A tyrosine stands out among the many charged side chains of a largely helical site on Stage III sporulation protein SpoAB from Dorea, the target of the antibody Fv examined here. All structures and binding effects are model predictions, and experiments could show something different.

Target sequence: MIKAIGAVMVILAGSGWGMLQAAKIEECYRQMRYLRKLIFRIRSEIRYSRRVLPEAFLSVGSEAQEPYKMWLLSLYERLENRQGTSLAGIWEEETRTHLPVIGIPQDMLESLIRLGGELGTIDIEMQVRTLDLYLEQMEQKMEDMRTEQKEKIRLYQCIGVTGGVFLAIILL

Starting Fv: VH: EVQLVESGGGLVQPKGSLKLSCAASGFTFSDYYMNWVRQAPGKGLEWVARILTKSLNYVTYYADSVKDRFTISRDDSQSMLYLQMNNLKTEDTAMYYCVRDGFNYWGQGTSVTVSS VL: DIQMTQSPASLSASVGETVTITCRASGNIDGQLAWFQQKQGKSPQLLVYNANKLIDGVPSRFSGSGSGTQYSLKINSLQPEDFGSYYCQHETLTTSTFGGGTKLEIK

Structure prediction before any mutation:
């Protein structure tokens, strides 16, 4: 009786772990989609209104959810104050401070940080083009992620259930 | 002042060909993506094609309705945009507009009529 | 590809009325939507980008709103110069799609 109850609880714990791993994959994709939306809005502010970058960050940041809101509003404030560093330096510091928690792939986060180095020394027309290149990278990465998503989710769920069953057998 | 002036429209028979031109001035043409948009008489707007800049390898995109029949091209040295239209159909009858990236600057349009 | 369905196809209103034109996307476009005005015999003019941002010089009686798949253009206190056709547009790097248009006629 007690061993059978323990075996059931171990199997349920393994299955729960698999479901949590699947949820992490889905959250990563959702964060990539939201970031892409924000980058596209920054692009539109530059393109249509010919806003300088700090004004675009303020406009988009005012409507964004956390942690992206603090990221963009901090960029705005630091750029308006021009406190001793370039746009690239400010962008790197704020991006590394605010965005690792969103859990996107590390290669995409590093590419985002490099983007700031490219934006700070170019005119408005080139800024739009630079943002388009990053958006294309994001779109390709998201397509790759979508292709793999269903199989990875199923795999982690199977590992969780199978692992739980295996541990339950050992404990008997 | 940004100006876009289309030319090359006219009457053409079905399955014929026509090449439209757009002369651009008042801005650095090579920095902008360029588009063609058409409007059939009494109908709405339909995007036709886009061509990107040299830094993006002049990649082109087309609406499904014109794919494989139309070819967009540009000459950055002359600030000219082109649309080569082949195998024309009566449904291609429209006013064709040259449009700069952002869609905030449009030419006056050139009329194309495909009729037997 | 995303398709845009615009309604109504035509609309009659008196000067001073408030009208709303709607645009529905076939999928979530995340606010990547623009509104254009085309007066008779003229090229289209951009009014709104990013669903709710007015281009400089556009009167404040115009406003855009919406999210996800459903968007609206509202014109408060209609003026005689607002007569014409209105189009919504969704744009990505690779494609652009216009709505079917709304003809606004003044009674």
């Amino acid at each position: 009786m007690i061993k059978a109850i323990g075996a059931v609880m171990v199997i349920l714990a393994g299955s729960g772990w698999g479901m949590l791993q699947a949820a992490k994959i889905e959250e990563c994709y959702r964060q990539m989609r939201y970031l892409r939306k924000l980058i596209f809005r920054i692009r539109s502010e530059i393109r249509y209104s010919r806003r300088v970058l700090p004004e675009a960050f303020l406009s988009v940041g005012s409507e964004a959810q956390e942690p992206y809101k603090m990221w963009l509003l901090s960029l705005y404030e630091r750029l308006e104050n021009r406190q001793g560093t370039s746009l690239a330096g400010i962008w790197e510091e704020e991006t590394r401070t605010h965005l690792p928690v969103i859990g996107i792939p590390q290669d995409m986060l590093e590419s985002l940080i490099r983007l700031g180095g490219e934006l700070g020394t170019i005119d408005i027309e080139m800024q739009v083009r630079t943002l388009d290149l990053y958006l294309e990278q994001m779109e390709q990465k998201m397509e790759d992620m979508r292709t793999e998503q269903k199989e990875k989710i199923r795999l982690y769920q199977c590992i969780g259930v199978t692992g739980g069953v295996f541990l339950a057998i050992i404990l008997l | 002042e940004v100006q876009l002036v289309e030319s090359g429209g006219g009457l053409v028979q079905p399955k014929g060909s026509l090449k439209l031109s757009c002369a651009a001035s008042g801005f650095t043409f090579s920095d902008y993506y360029m588009n063609w948009v058409r409007q059939a008489p009494g109908k709405g707007l339909e995007w036709v094609a886009r061509i990107l800049t040299k830094s993006l390898n002049y990649v082109t995109y087309y609406a499904d309705s014109v794919k494989d029949r139309f070819t967009i091209s540009r000459d950055d040295s002359q600030s000219m945009l082109y649309l080569q239209m082949n195998n024309l159909k009566t449904e291609d009858t429209a006013m064709y507009y040259c449009v700069r990236d952002g869609f905030n600057y449009w030419g006056q349009g050139t009329s194309v009529t495909v009729s037997s | 590809d995303i398709q845009m369905t615009q309604s109504p196809a035509s609309l009659s209103a008196s000067v001073g009325e408030t009208v709303t034109i709607t645009c529905r996307a076939s999928g979530n476009i995340d606010g990547q939507l623009a509104w254009f005005q085309q007066k008779q015999g003229k090229s289209p003019q951009l009014l709104v980008y990013n669903a709710n941002k007015l281009i400089d010089g556009v009167p404040s009686r115009f406003s855009g709103s919406g999210s996800g798949t459903q968007y609206s253009l509202k014109i408060n206190s209609l003026q005689p110069e607002d007569f014409g056709s209105y189009y919504c547009q969704h744009e990505t790097l690779t494609t652009s799609t216009f709505g079917g248009g709304t003809k606004l006629e003044i009674k």

Heavy- and light-chain residues carry the prefixes H: and L:, target residues carry none, and numbering is sequential along each chain. That tyrosine, Y48, initially lies against L:L46, L:Y49 and L:I55, while its neighbour R47 pairs with H:D101 and L:E91. Each mutant is built on, and compared with, the best design so far.

H:L56V is predicted to impair binding. The CDR-H2 leucine rests against L133, whereas the valine mutant cannot be placed reliably. The shorter side chain may fall short of this hydrophobic partner.

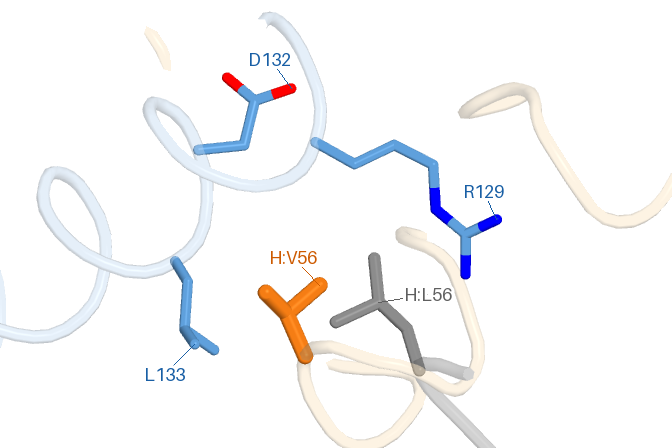
H:L56V near R129, D132 and L133, with the old side chain gray, the new one orange and target residues blue. Here and below, any dashes link polar atoms that lie close in one sampled model; some don't hold up in repeat predictions, and the text doesn't count them.

L:D30N gives a large predicted loss. The CDR-L1 aspartate forms a salt bridge with R33 and lies against K37; with asparagine, the binding mode is uncertain. Because the amide is similar in size, the missing negative charge is the likely cause.

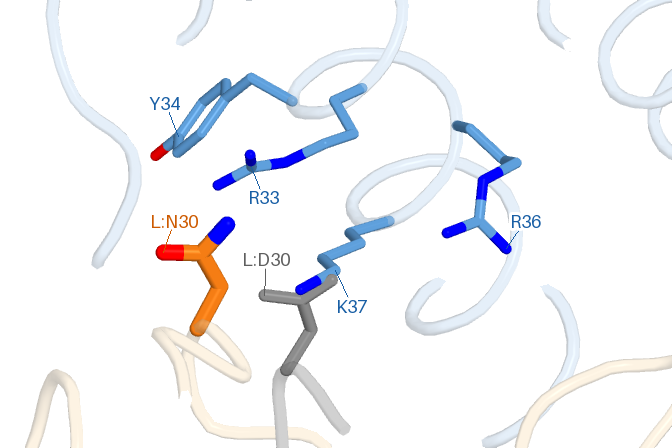
L:D30N with R33, Y34, R36 and K37.

For H:Y33L, the result is a predicted loss. This CDR-H1 tyrosine touches D132 and hydrogen-bonds to it. Leucine offers neither ring nor hydroxyl, which may explain why no dependable complex emerges.

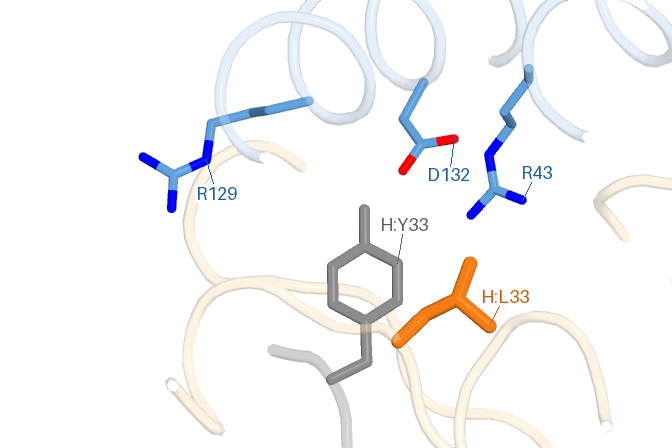
H:Y33L beside R43, R129 and D132.

L:Y49G is predicted to impair binding severely. Although a framework residue, the tyrosine covers S44 and Y48 and hydrogen-bonds to E45 and S49. Glycine removes the entire side chain, and the Fv's position becomes uncertain, suggesting that the tyrosine is an anchor.

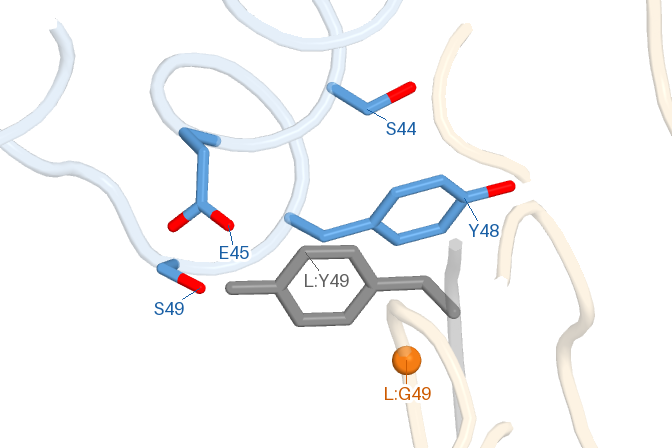
L:Y49G with S44, E45, Y48 and S49.

H:G102P/L:N52S yields a predicted gain. In CDR-H3, glycine only grazes R47 and Y48, whereas proline sits against both and may stiffen the loop. Neither residue at L:52 makes lasting target contact, and H:D31 now lies near the like-charged E125. Proline is the more plausible contributor, but the changes are not separated, and both carry forward in the best design so far.

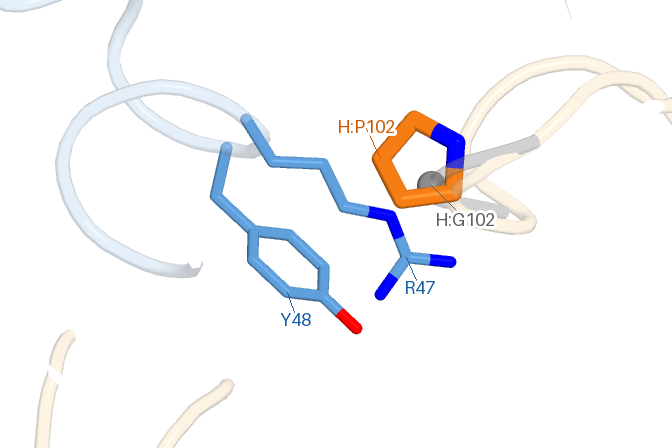
H:G102P next to R47 and Y48.

With H:P102L comes a large predicted loss. Proline's fit against R47 and Y48 gives way to a poorly defined complex. Leucine may be too bulky here, or leave the loop too flexible.

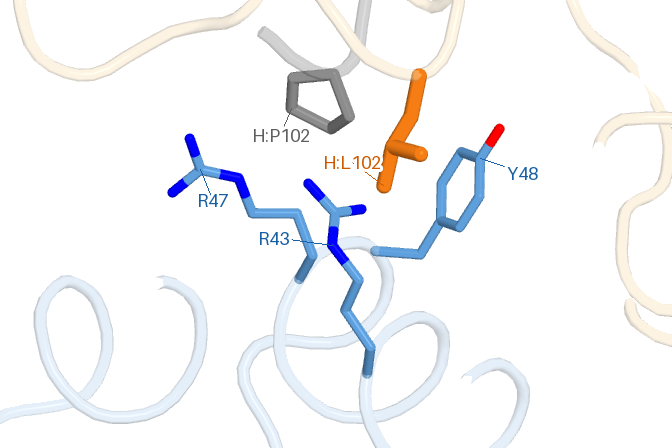
H:P102L with R43, R47 and Y48.

L:N50H is predicted to impair binding greatly. The CDR-L2 asparagine hydrogen-bonds to S44, but the histidine mutant finds no convincing orientation. Its larger ring probably cannot reproduce the amide's geometry against the helix.

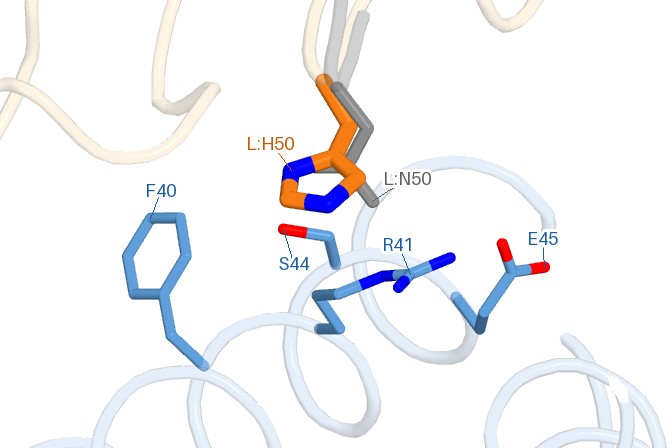
L:N50H among F40, R41, S44 and E45.

L:Y49S produces a large predicted loss, again without a reliable pose. Serine retains a hydroxyl but is presumably too short to replace the tyrosine's hydrogen bond to S49 or its packing against S44 and Y48.

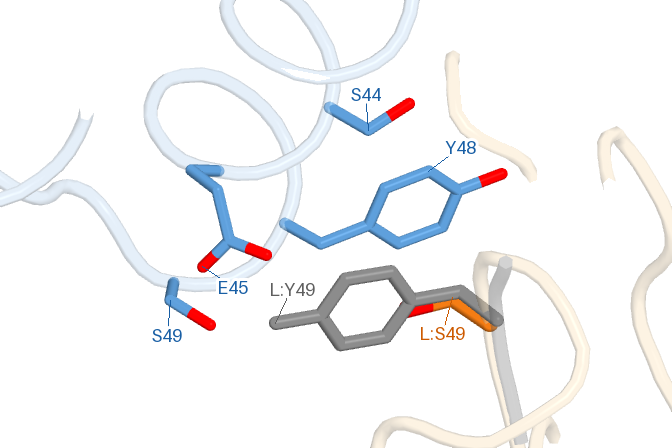
L:Y49S laid onto the earlier design's pose, with S44, E45, Y48 and S49.

H:P102I/L:E91D is predicted to impair binding. Isoleucine still meets R47 and Y48, but in CDR-L3 the shorter acid trades the R47 salt bridge for contact with F40. The Fv shifts: H:Y33 moves from R129 to R43, H:T53 leaves R129, and H:D31 leaves E125 and makes a backbone hydrogen bond with R47. Either change could be responsible.

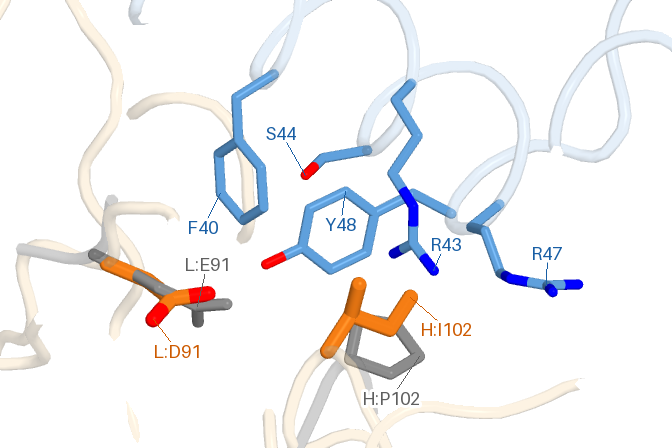
H:P102I/L:E91D with F40, R43, S44, R47 and Y48, the old binder laid onto the new pose.

H:P102A results in a predicted loss. Alanine keeps contact with R47 and Y48, and H:D31 no longer crowds the charge of E125, so the contacts do not explain the outcome. Proline's rigidity may be what is missing.

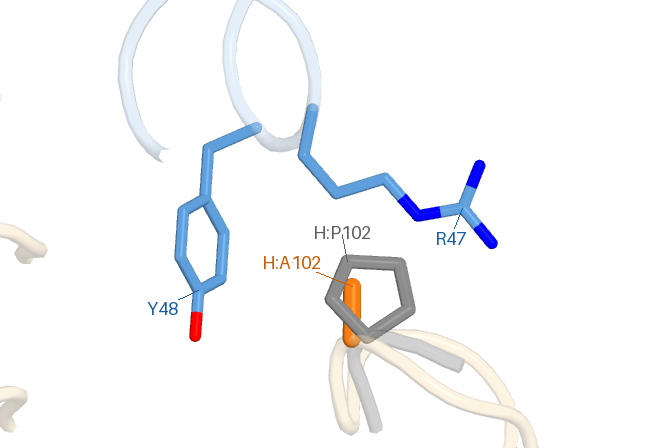
H:P102A beside R47 and Y48.

A large predicted loss follows L:N28S. In CDR-L1, serine preserves the asparagine's backbone hydrogen bond with R33. Elsewhere, H:Y33 loses contact with R129 and H:Y32 gains a hydrogen bond to the target's R50. These differences do not readily account for so large an effect.

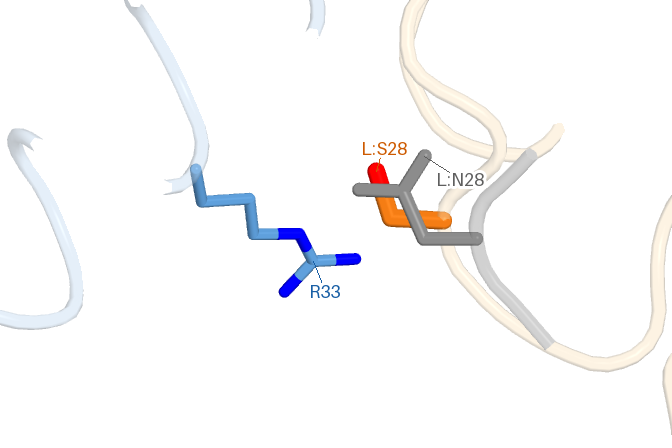
L:N28S next to R33.

H:Y33F/L:Y49A is predicted to impair binding sharply. Phenylalanine keeps the ring that meets R129 and D132 but lacks the hydroxyl that bonds to D132, while alanine lacks the ring that covers S44 and Y48. The complex is no longer well defined. The earlier L:Y49 mutants suggest that alanine could suffice for this, leaving the effect of phenylalanine unknown.

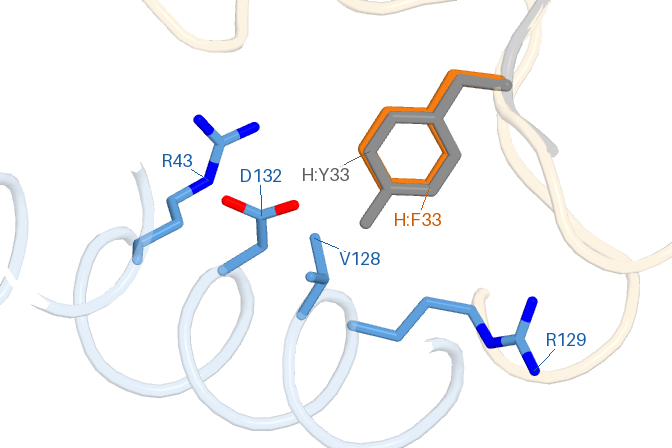
H:Y33F laid onto the earlier design's pose, with R43, V128, R129 and D132.

L:Q32V leads to a predicted loss. Both glutamine and valine touch F40 from CDR-L1. New hydrogen bonds join L:K53 to S59 and L:E91 to Y48, but H:Y33 and H:S55 let go of R129, which may outweigh them.

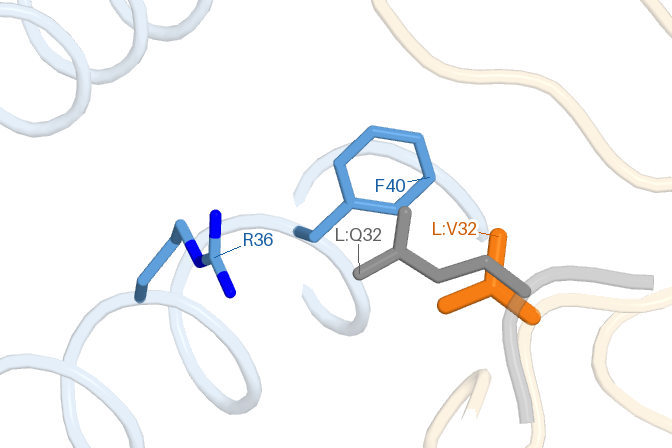
L:Q32V near R36 and F40.

H:T53D is predicted to improve binding. The CDR-H2 threonine merely lies against R129; aspartate keeps that contact and adds a salt bridge, the probable source of the benefit. L:D30 also picks up a salt bridge with R36, while H:D31 stops packing against E125. The change joins the best design so far.

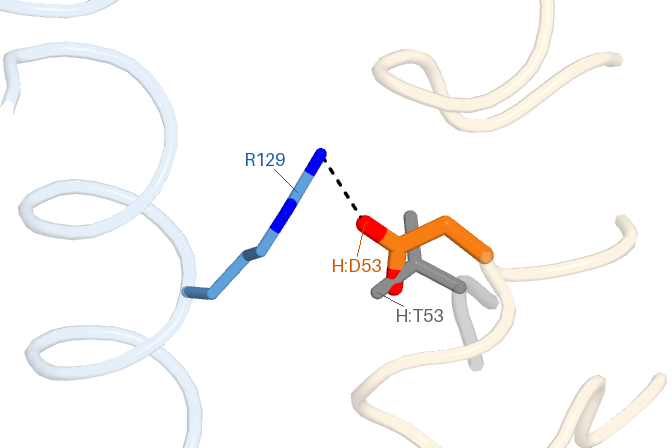
H:T53D beside R129.

H:L52R brings a predicted gain and is carried forward. Leucine at this CDR-H2 position has no persistent target contact, whereas the long, positive arginine reaches E136 and forms a salt bridge. L:L93 now touches F40, and H:D31 returns to E125. The new pairing apparently outweighs any repulsion from H:R50, which now lies near R47.

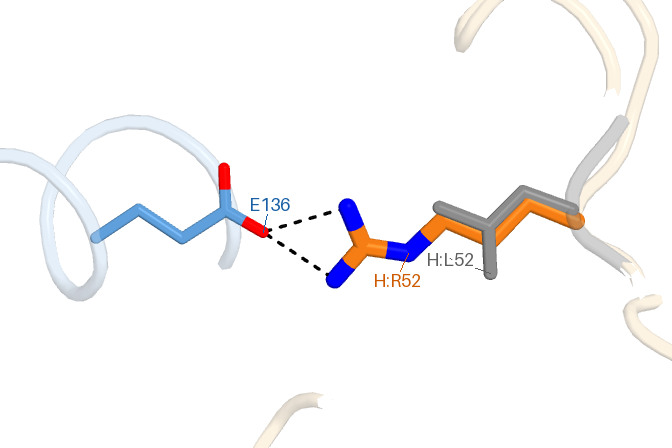
H:L52R with E136.

H:P102E causes a large predicted loss. Glutamate retains contact with R47 and Y48 and adds a backbone hydrogen bond with Y48, while H:D31 gains a salt bridge with R129 and H:Y33 loses contact with that arginine. The contacts offer no clear explanation, but the outcome fits a preference for a compact, rigid residue at H:102.

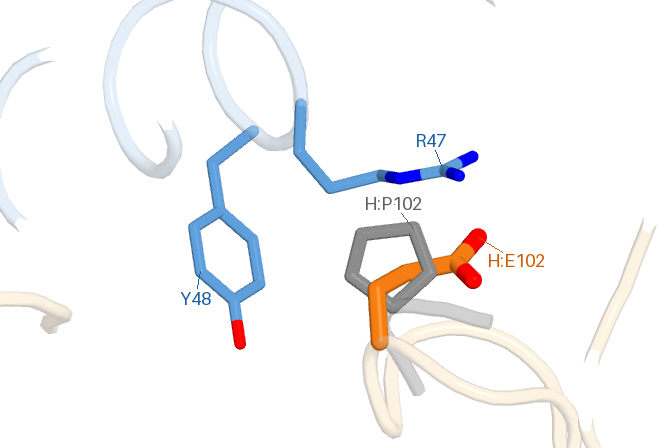
H:P102E against R47 and Y48.

The best design overall is H:L52R/H:T53D/H:G102P/L:N52S. It has a confidently modelled interface and shows a large predicted gain over the starting Fv.

Final Fv: VH: EVQLVESGGGLVQPKGSLKLSCAASGFTFSDYYMNWVRQAPGKGLEWVARIRDKSLNYVTYYADSVKDRFTISRDDSQSMLYLQMNNLKTEDTAMYYCVRDPFNYWGQGTSVTVSS VL: DIQMTQSPASLSASVGETVTITCRASGNIDGQLAWFQQKQGKSPQLLVYNASKLIDGVPSRFSGSGSGTQYSLKINSLQPEDFGSYYCQHETLTTSTFGGGTKLEIK

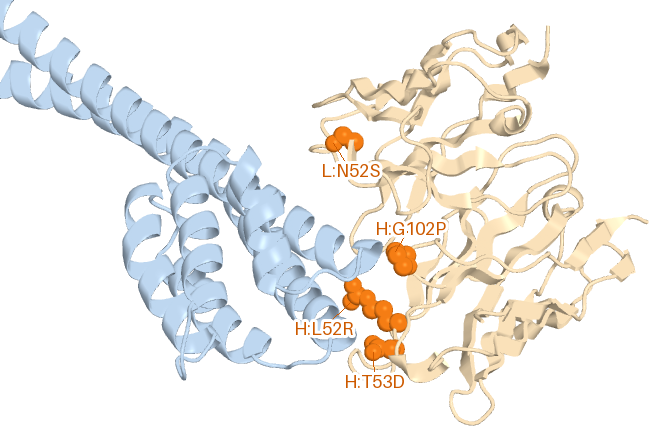
The final complex, with the target pale blue, the binder pale orange and side chains that differ from the start as orange spheres.

Against this target, the predictions favor enclosing Y48 with an aromatic residue at L:49, aliphatic neighbours at L:46 and L:55, and a proline at H:102 that also meets R47. Around this core they favor complementary charges: acids at L:30 for R33 and R36, at H:53 for R129, and at H:101 and L:91 for R47, with basic residues at H:52 for E136 and L:53 for E63. Of these pairings, only those at L:30, H:52 and H:53 are probed by single changes. Tyrosine at H:33 suits D132, leucine at H:56 suits L133, and the amide side chains at L:28, L:32 and L:50 are best retained.

The predictions argue against truncating L:Y49, neutralizing L:D30, shortening H:L56, putting histidine at L:50 or replacing H:P102. They also counsel against loosening the heavy chain's hold on R129: several mutants that do so show a predicted loss even while making new contacts elsewhere.